Designing a minibinder for a DUF1993 protein

The target is a DUF1993 domain-containing protein from Betaproteobacteria, and the sequence here may be just one domain of it. The site spans helices, loops and a bit of strand, and the binder is a helical minibinder of 70 residues.

Target sequence: MTCSLYTASVPVFSRYLRQLDTMLDKAARHVSEQRGGDATLLAARLAPDMFPLRQQISTAIGFSLRACAPVAARAVPVMPPGDADFAALRARIAFALAWLADLPPDQIDGGATRTITTMAGQATHTLNGADYLLHYALPNFFFHLGMAYAILRAQGVPLGKPDFDGFHAYAPGFSFPLVSS

Starting design: SAIKELVRLFKKNPEDGRKFAAKLLKKLPKKVRLAAVEAAQEHLKKNHKKLGLTEAQASQLADIVADVYN

Computed backbone of the complex, before any changes:
Amino acid sequence: MTCSLYTASVPVFSRYLRQLDTMLDKAARHVSEQRGGDATLLAARLAPDMFPLRQQISTAIGFSLRACAPVAARAVPVMPPGDADFAALRARIAFALAWLADLPPDQIDGGATRTITTMAGQATHTLNGADYLLHYALPNFFFHLGMAYAILRAQGVPLGKPDFDGFHAYAPGFSFPLVSS
Amino acid sequence: SAIKELVRLFKKNPEDGRKFAAKLLKKLPKKVRLAAVEAAQEHLKKNHKKLGLTEAQASQLADIVADVYN
């Protein structure tokens, strides 16, 4: 089995963006049947100094594009505006999925040795395309995806690992207990 | 103003906007940085027409400002 920079990255971003879309669908249904609306859930955060769910989701989506565009020698595309409800965030996911689907594998593979300069918070880093994509961008994508999952779980949305990765499965009727907050 | 300069740099090159946002944020005490980022995001979205930004550009710049905090 041969692994290329493309196969280690772009299909991974796409898979987990589809899972994120599924989790947002569940979140939207959860608030339509419970107290509050999209805005209340999207404002929730794990700590006062951490970004709310709205930003965690948008940043995760953004990392998929910010990861792949420089490696492919393309400008980072501008996402549809809006992050005020789940529909707007799902439109961003759909945009990102379509953009990623249009990347030729050889444009990613050809970028493995390309010099990429990026800012991480206050720090500037210069990395080759492979290290940028696999050591910086992909882990940060998963960090924010994980924060979004954790906030949704903490808010009572009935999610589990099957929703997060599409790999895990449990016996019928199994569920983790929900915690009141 | 700092917001006008941020917009000017962003329109020239989004990475120049990112560098300037990082410089501004670094000047603030850590405990107020998130509030400043969120206020800037709201200002950009609410006033995008006055700032010469499309709605999509304002959203992009708002996300850039947030990225600098993370």
């Amino acid at each position: 089995m041969t692994c290329s920079l493309y196969t280690a990255s772009v299909p991974v971003f796409s898979r987990y963006l589809r899972q994120l879309d599924t989790m947002l669908d569940k979140a939207a249904r959860h608030v339509s049947e419970q107290r509050g609306g999209d805005a209340t859930l999207l404002a929730a955060r794990l700590a006062p100094d951490m970004f709310p769910l709205r930003q965690q989701i948008s940043t995760a989506i953004g990392f998929s594009l910010r990861a792949c565009a420089p490696v492919a020698a393309r400008a980072v595309p501008v996402m549809p505006p809006g992050d005020a409800d789940f529909a707007a965030l799902r439109a961003r996911i759909a945009f990102a999925l379509a953009w990623l689907a249009d990347l030729p594998p050889d444009q990613i593979d050809g970028g493995a040795t390309r010099t990429i300069t990026t800012m991480a918070g206050q720090a500037t880093h210069t990395l080759n395309g492979a290290d940028y994509l696999l050591h910086y961008a992909l882990p940060n994508f998963f960090f924010h995806l994980g924060m979004a999952y954790a906030i949704l779980r903490a808010q009572g949305v009935p999610l589990g690992k099957p929703d997060f990765d599409g790999f895990h499965a449990y016996a019928p009727g199994f569920s983790f207990p929900l915690v009141s907050s | 103003s700092a917001i006008k300069e941020l917009v000017r740099l962003f329109k020239k090159n989004p990475e120049d906007g990112r560098k300037f946002a990082a410089k501004l944020l670094k000047k603030l005490p850590k405990k107020v940085r998130l509030a400043a980022v969120e206020a800037a995001q709201e200002h950009l979205k609410k006033n995008h027409k006055k700032l010469g930004l499309t709605e999509a550009q304002a959203s992009q710049l708002a996300d850039i400002v947030a990225d600098v905090y993370n």

The target's loops present Asp49, Phe51, Pro81 and Asp83, and its strand offers Met119. Its helices add polar and basic side chains, including Gln55, Ser58, Arg66 and Arg92. However plausible they look, the structures and binding effects below are computed predictions, not measurements. Each mutant is built on the best design so far and compared with it.

1. Glu38→Ser, in the binder's third helix, is expected to give a much weaker binder. The glutamate forms a salt bridge with target Arg45, whereas serine, short and uncharged, finds no lasting contact. Losing that charge pair is the likely cause, and Glu38 stays.

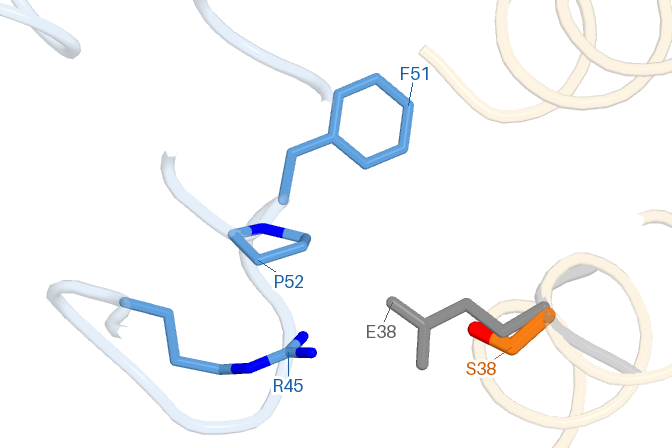
Glu38→Ser near target Arg45, Phe51 and Pro52, with the old side chain in gray, the new one in orange and target residues in blue. In every panel, a dashed line is a polar contact in that particular model; the text follows the consensus of the predictions, so the two can differ.

2. With Glu55→Ser, in the fourth helix, the mutant comes out level in the prediction. Both side chains rest against target Pro81, which suggests that this contact needs neither glutamate's length nor its charge. The change is not kept.

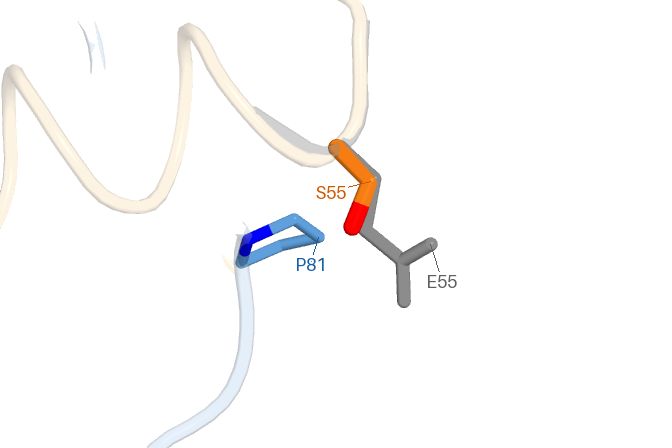
Glu55→Ser beside target Pro81.

3. Asp67→Glu, further along that helix, makes an equally good predicted binder. Aspartate only grazes target Thr59, Arg66 and Gly121, and glutamate only grazes the first two. The extra methylene adds no firm contact, and the starting design remains in place.

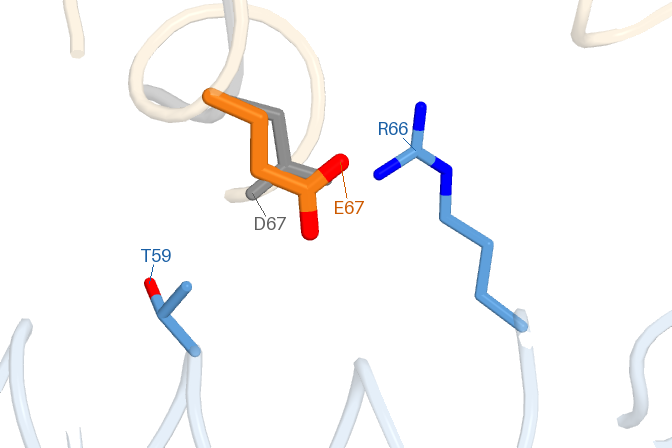
Asp67→Glu with target Thr59 and Arg66.

4. The Lys45→Arg mutant is expected to bind about as well as the start. Either base reaches from the third helix to form a salt bridge with target Asp83. Elsewhere, binder Ser59 gains a hydrogen bond to target Arg92, while binder Asp63 loses its hydrogen bonds and binder Lys19 leaves target Met119. Lysine stays.

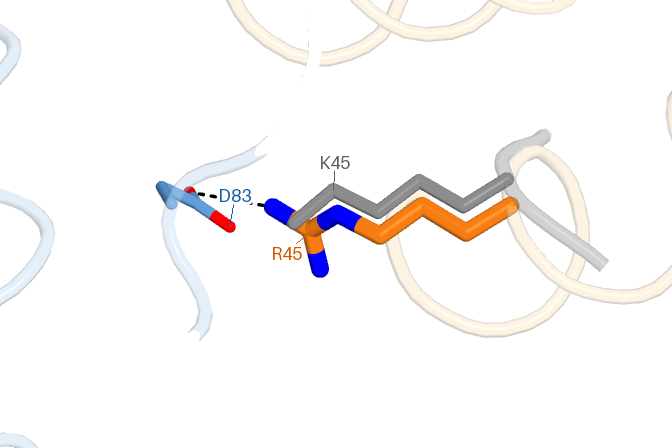
Lys45→Arg next to target Asp83.

5. Leu34→Met, in the third helix, comes out ahead in the prediction. Leucine lies against target Asp49 and Phe51, and methionine keeps both while also reaching Met50. Its flexible, unbranched chain may follow this loop more closely, although binder Asp63 loses its hydrogen bond to target Ser58. Met34 is carried forward.

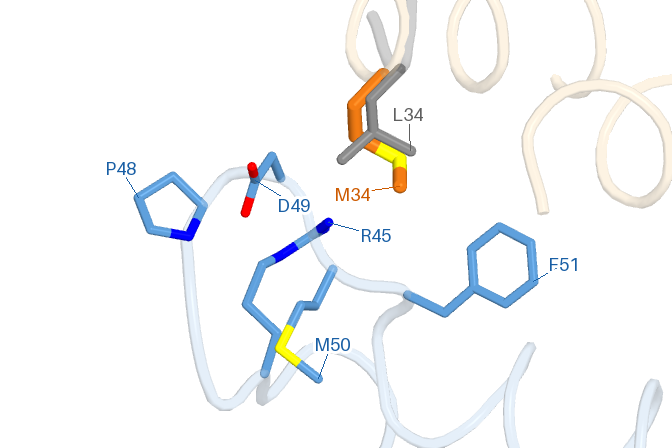
Leu34→Met with target Arg45, Pro48, Asp49, Met50 and Phe51.

6. Ala66→Leu, in the fourth helix, yields a far poorer predicted binder. Leucine meets the same target residues as alanine, Phe51 and Gln55, but its surroundings change. Binder Val37 and Glu38 gain contact with Phe51 as binder Asn70 loses it, Tyr69 loses its hydrogen bond to the target's Asp49 backbone, and Arg18 leaves target Met119. The added bulk probably disturbs a close fit, and the change is dropped.

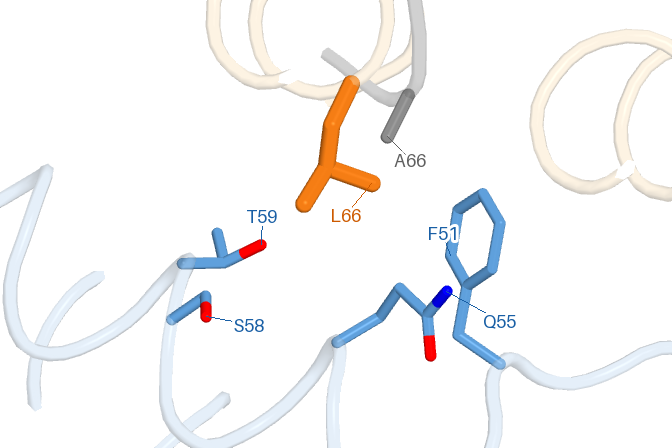
Ala66→Leu among target Phe51, Gln55, Ser58 and Thr59.

7. At the same position, Ala66→Tyr comes out behind in the prediction. The ring also sits against target Phe51 and Gln55, with no new partner. Both replacements suggest that alanine suits this spot, and it stays. Size cannot be the whole story, though, since tyrosine costs less than the smaller leucine.

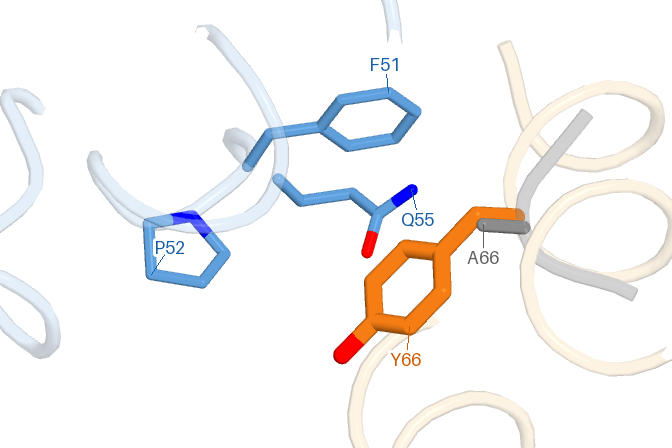
Ala66→Tyr with target Phe51, Pro52 and Gln55.

8. The second-helix mutant Arg18→Asn is expected to be a much weaker binder. Arginine lies against target Met119, despite the like charge of target Arg66 nearby, while asparagine hardly reaches the methionine. A long side chain seems valuable here, and contacts gained by binder Ala56 and Asp63 do not compensate. Arg18 is retained.

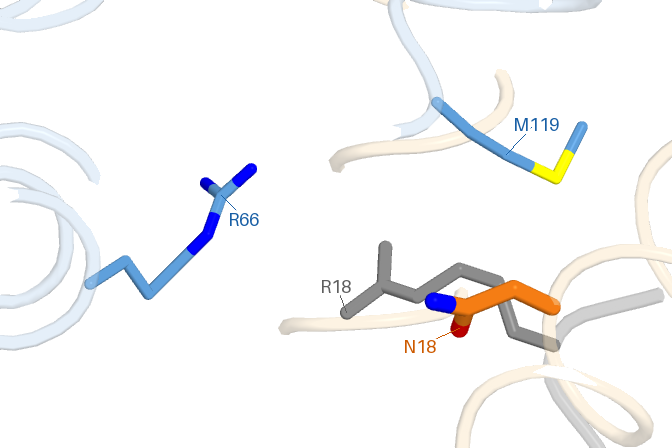
Arg18→Asn near target Arg66 and Met119.

9. Together, Gly17→Met, Asp67→Glu and Tyr69→Met make a poorer predicted binder. Position 17 has no stable target contact either way. Asp67 forms a salt bridge with target Arg66 in the best design so far, and glutamate preserves it. Met69, however, loses tyrosine's hydrogen bond to the target's Asp49 backbone and most of its contact with Phe51. That is a plausible cause, but it is not tested alone. None of the changes is kept.

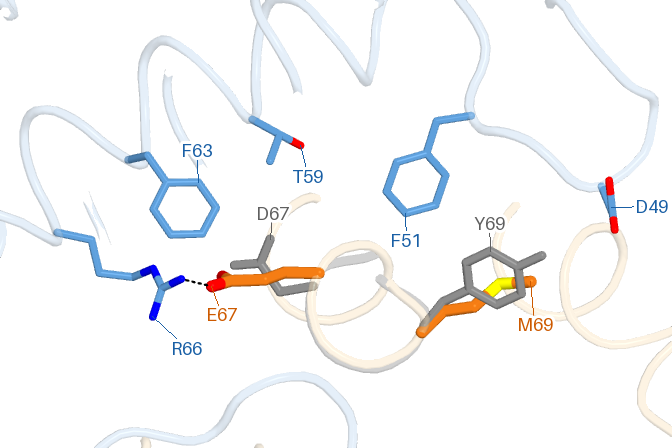
Asp67→Glu and Tyr69→Met with target Asp49, Phe51, Thr59, Phe63 and Arg66.

10. Asp63→Glu, in the fourth helix, is expected to produce a stronger binder. Glutamate keeps the salt bridge to target Arg92 and the hydrogen bond to Gln55, and it restores the bond to Ser58. Binder Ser59 also gains hydrogen bonds to target Arg92 and the Pro81 backbone. The longer reach appears to outweigh both the nearness of target Asp83, another acid, and the loss of Met34's contact with target Met50. Glu63 joins Met34 in the best design so far.

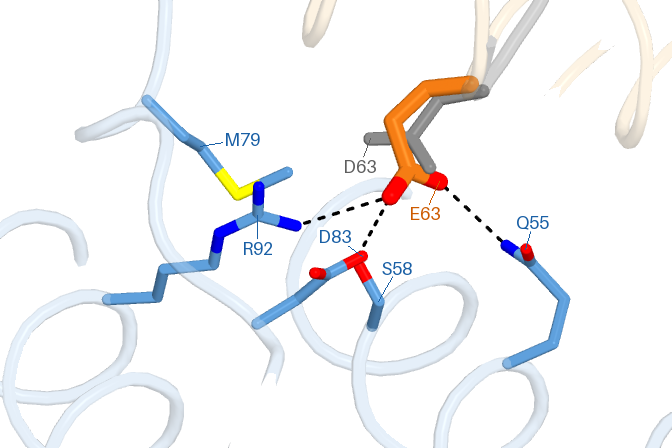
Asp63→Glu among target Gln55, Ser58, Met79, Asp83 and Arg92.

11. Lys26→Thr, in the second helix, leaves predicted binding about the same. Lysine only brushes target Gln122 in this design, and threonine settles against it. Closer contact with this polar loop residue apparently adds little, and Lys26 stays.

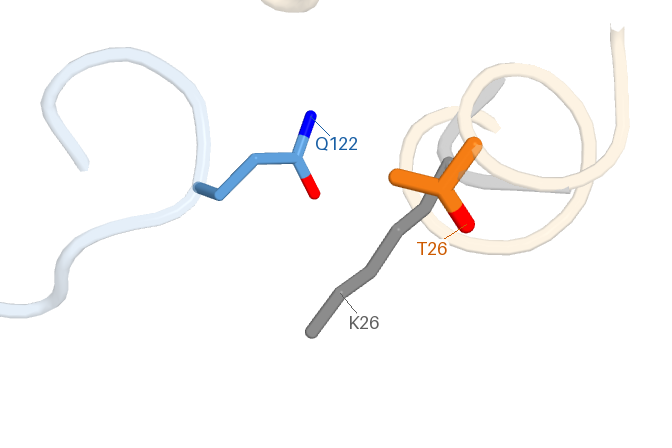
Lys26→Thr beside target Gln122.

12. The mutant combining Gln41→Arg, Glu55→Lys and Tyr69→Phe comes out behind in the prediction. Arg41 trades a hydrogen bond to target Gln55 for a salt bridge with Asp83, and it presses against the target's similarly charged Arg54. Lys55 still touches target Pro81. Phe69 keeps its ring on target Phe51 but lacks the hydroxyl to bond with the Asp49 backbone. This mutant alone cannot separate the effects, and it is set aside.

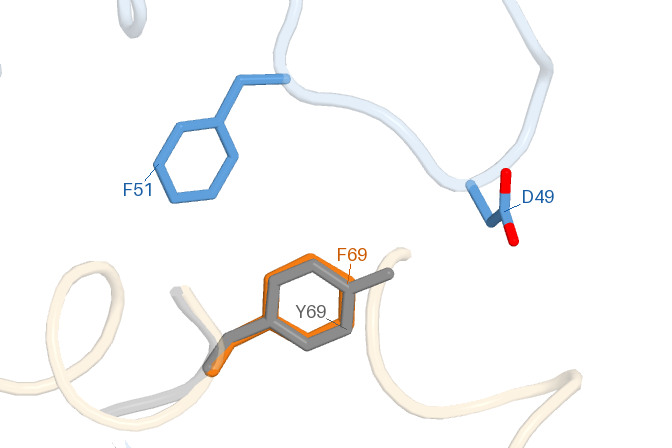
Tyr69→Phe with target Asp49 and Phe51.

13. On its own, Glu55→Lys is neither a better nor a poorer predicted binder. Contact with target Pro81 survives the charge reversal, as it did the change to serine. This points to position 41, position 69 or both as the source of the previous loss. Glu55 remains.

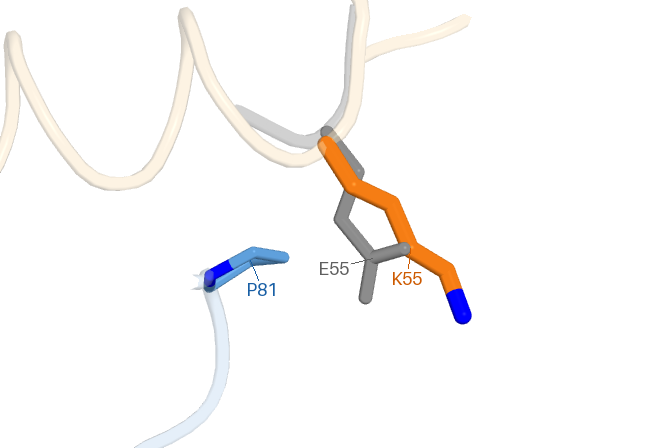
Glu55→Lys beside target Pro81.

14. Glu63→Arg comes out far behind in the prediction. The salt bridge to target Arg92 and the hydrogen bonds to Gln55 and Ser58 disappear, and the arginine lies against target Arg66, another positive charge. Binder Ser59 loses its hydrogen bonds too, and Gln60 leaves target Val78. With target arginines so close, this position seems to need an acid, and Glu63 stays.

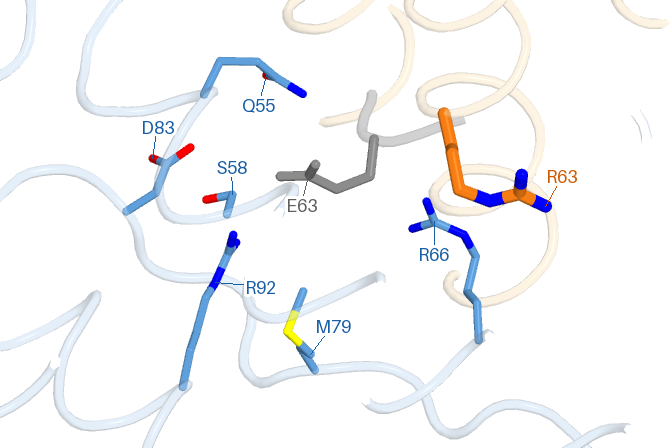
Glu63→Arg with target Gln55, Ser58, Arg66, Asp83 and Arg92.

15. Glu38→Asp, Ala56→Val and Ser59→Ala together give a better predicted binder. Asp38 keeps the salt bridge with target Arg45. Val56 sits against target Pro81, which alanine only skimmed, and Ala59 stays on that proline while giving up serine's hydrogen bonds. New hydrogen bonds link binder Arg18 to the target's Gly121 backbone and binder Gln41 to target Arg54. Nonpolar cover for the proline ring may help, but no single change can take the credit. All three are kept.

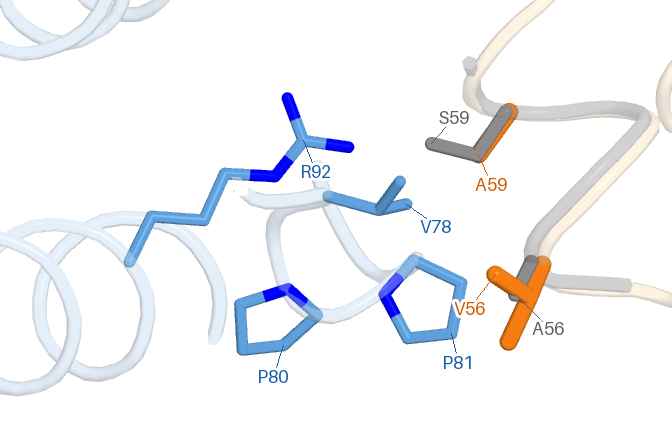
Ser59→Ala and Ala56→Val with target Val78, Pro80, Pro81 and Arg92.

The best design overall carries Leu34→Met, Glu38→Asp, Ala56→Val, Ser59→Ala and Asp63→Glu. It is expected to be a much stronger binder than the start, and its interface is modelled with confidence.

Final design: SAIKELVRLFKKNPEDGRKFAAKLLKKLPKKVRMAAVDAAQEHLKKNHKKLGLTEVQAAQLAEIVADVYN

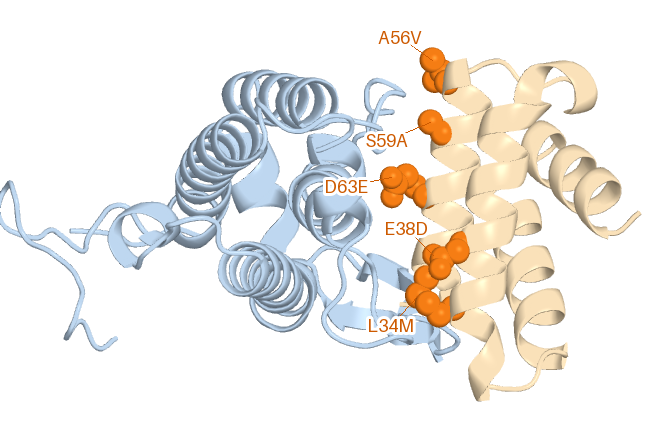
The final complex, with the target in pale blue, the binder in pale orange and side chains that differ from the start as orange spheres.

So what does this target want? The predictions favor acids facing its arginines: glutamate or aspartate at binder position 38 for target Arg45, and glutamate at 63 for target Arg92, long enough to bond with Gln55 and Ser58 as well. Around target Phe51 they favor a flexible methionine at 34, a small alanine at 66 and probably tyrosine at 69, although that residue changes only alongside others. At 18 they favor a long arginine that reaches target Met119.

Valine at 56 and alanine at 59 appear to suit target Pro81, judged as a package with Asp38. Positions 26, 45, 55 and 67 tolerate the changes tried without predicted gain. The predictions argue against removing the acid at 38, putting a positive charge at 63, shortening the side chain at 18 or adding bulk at 66.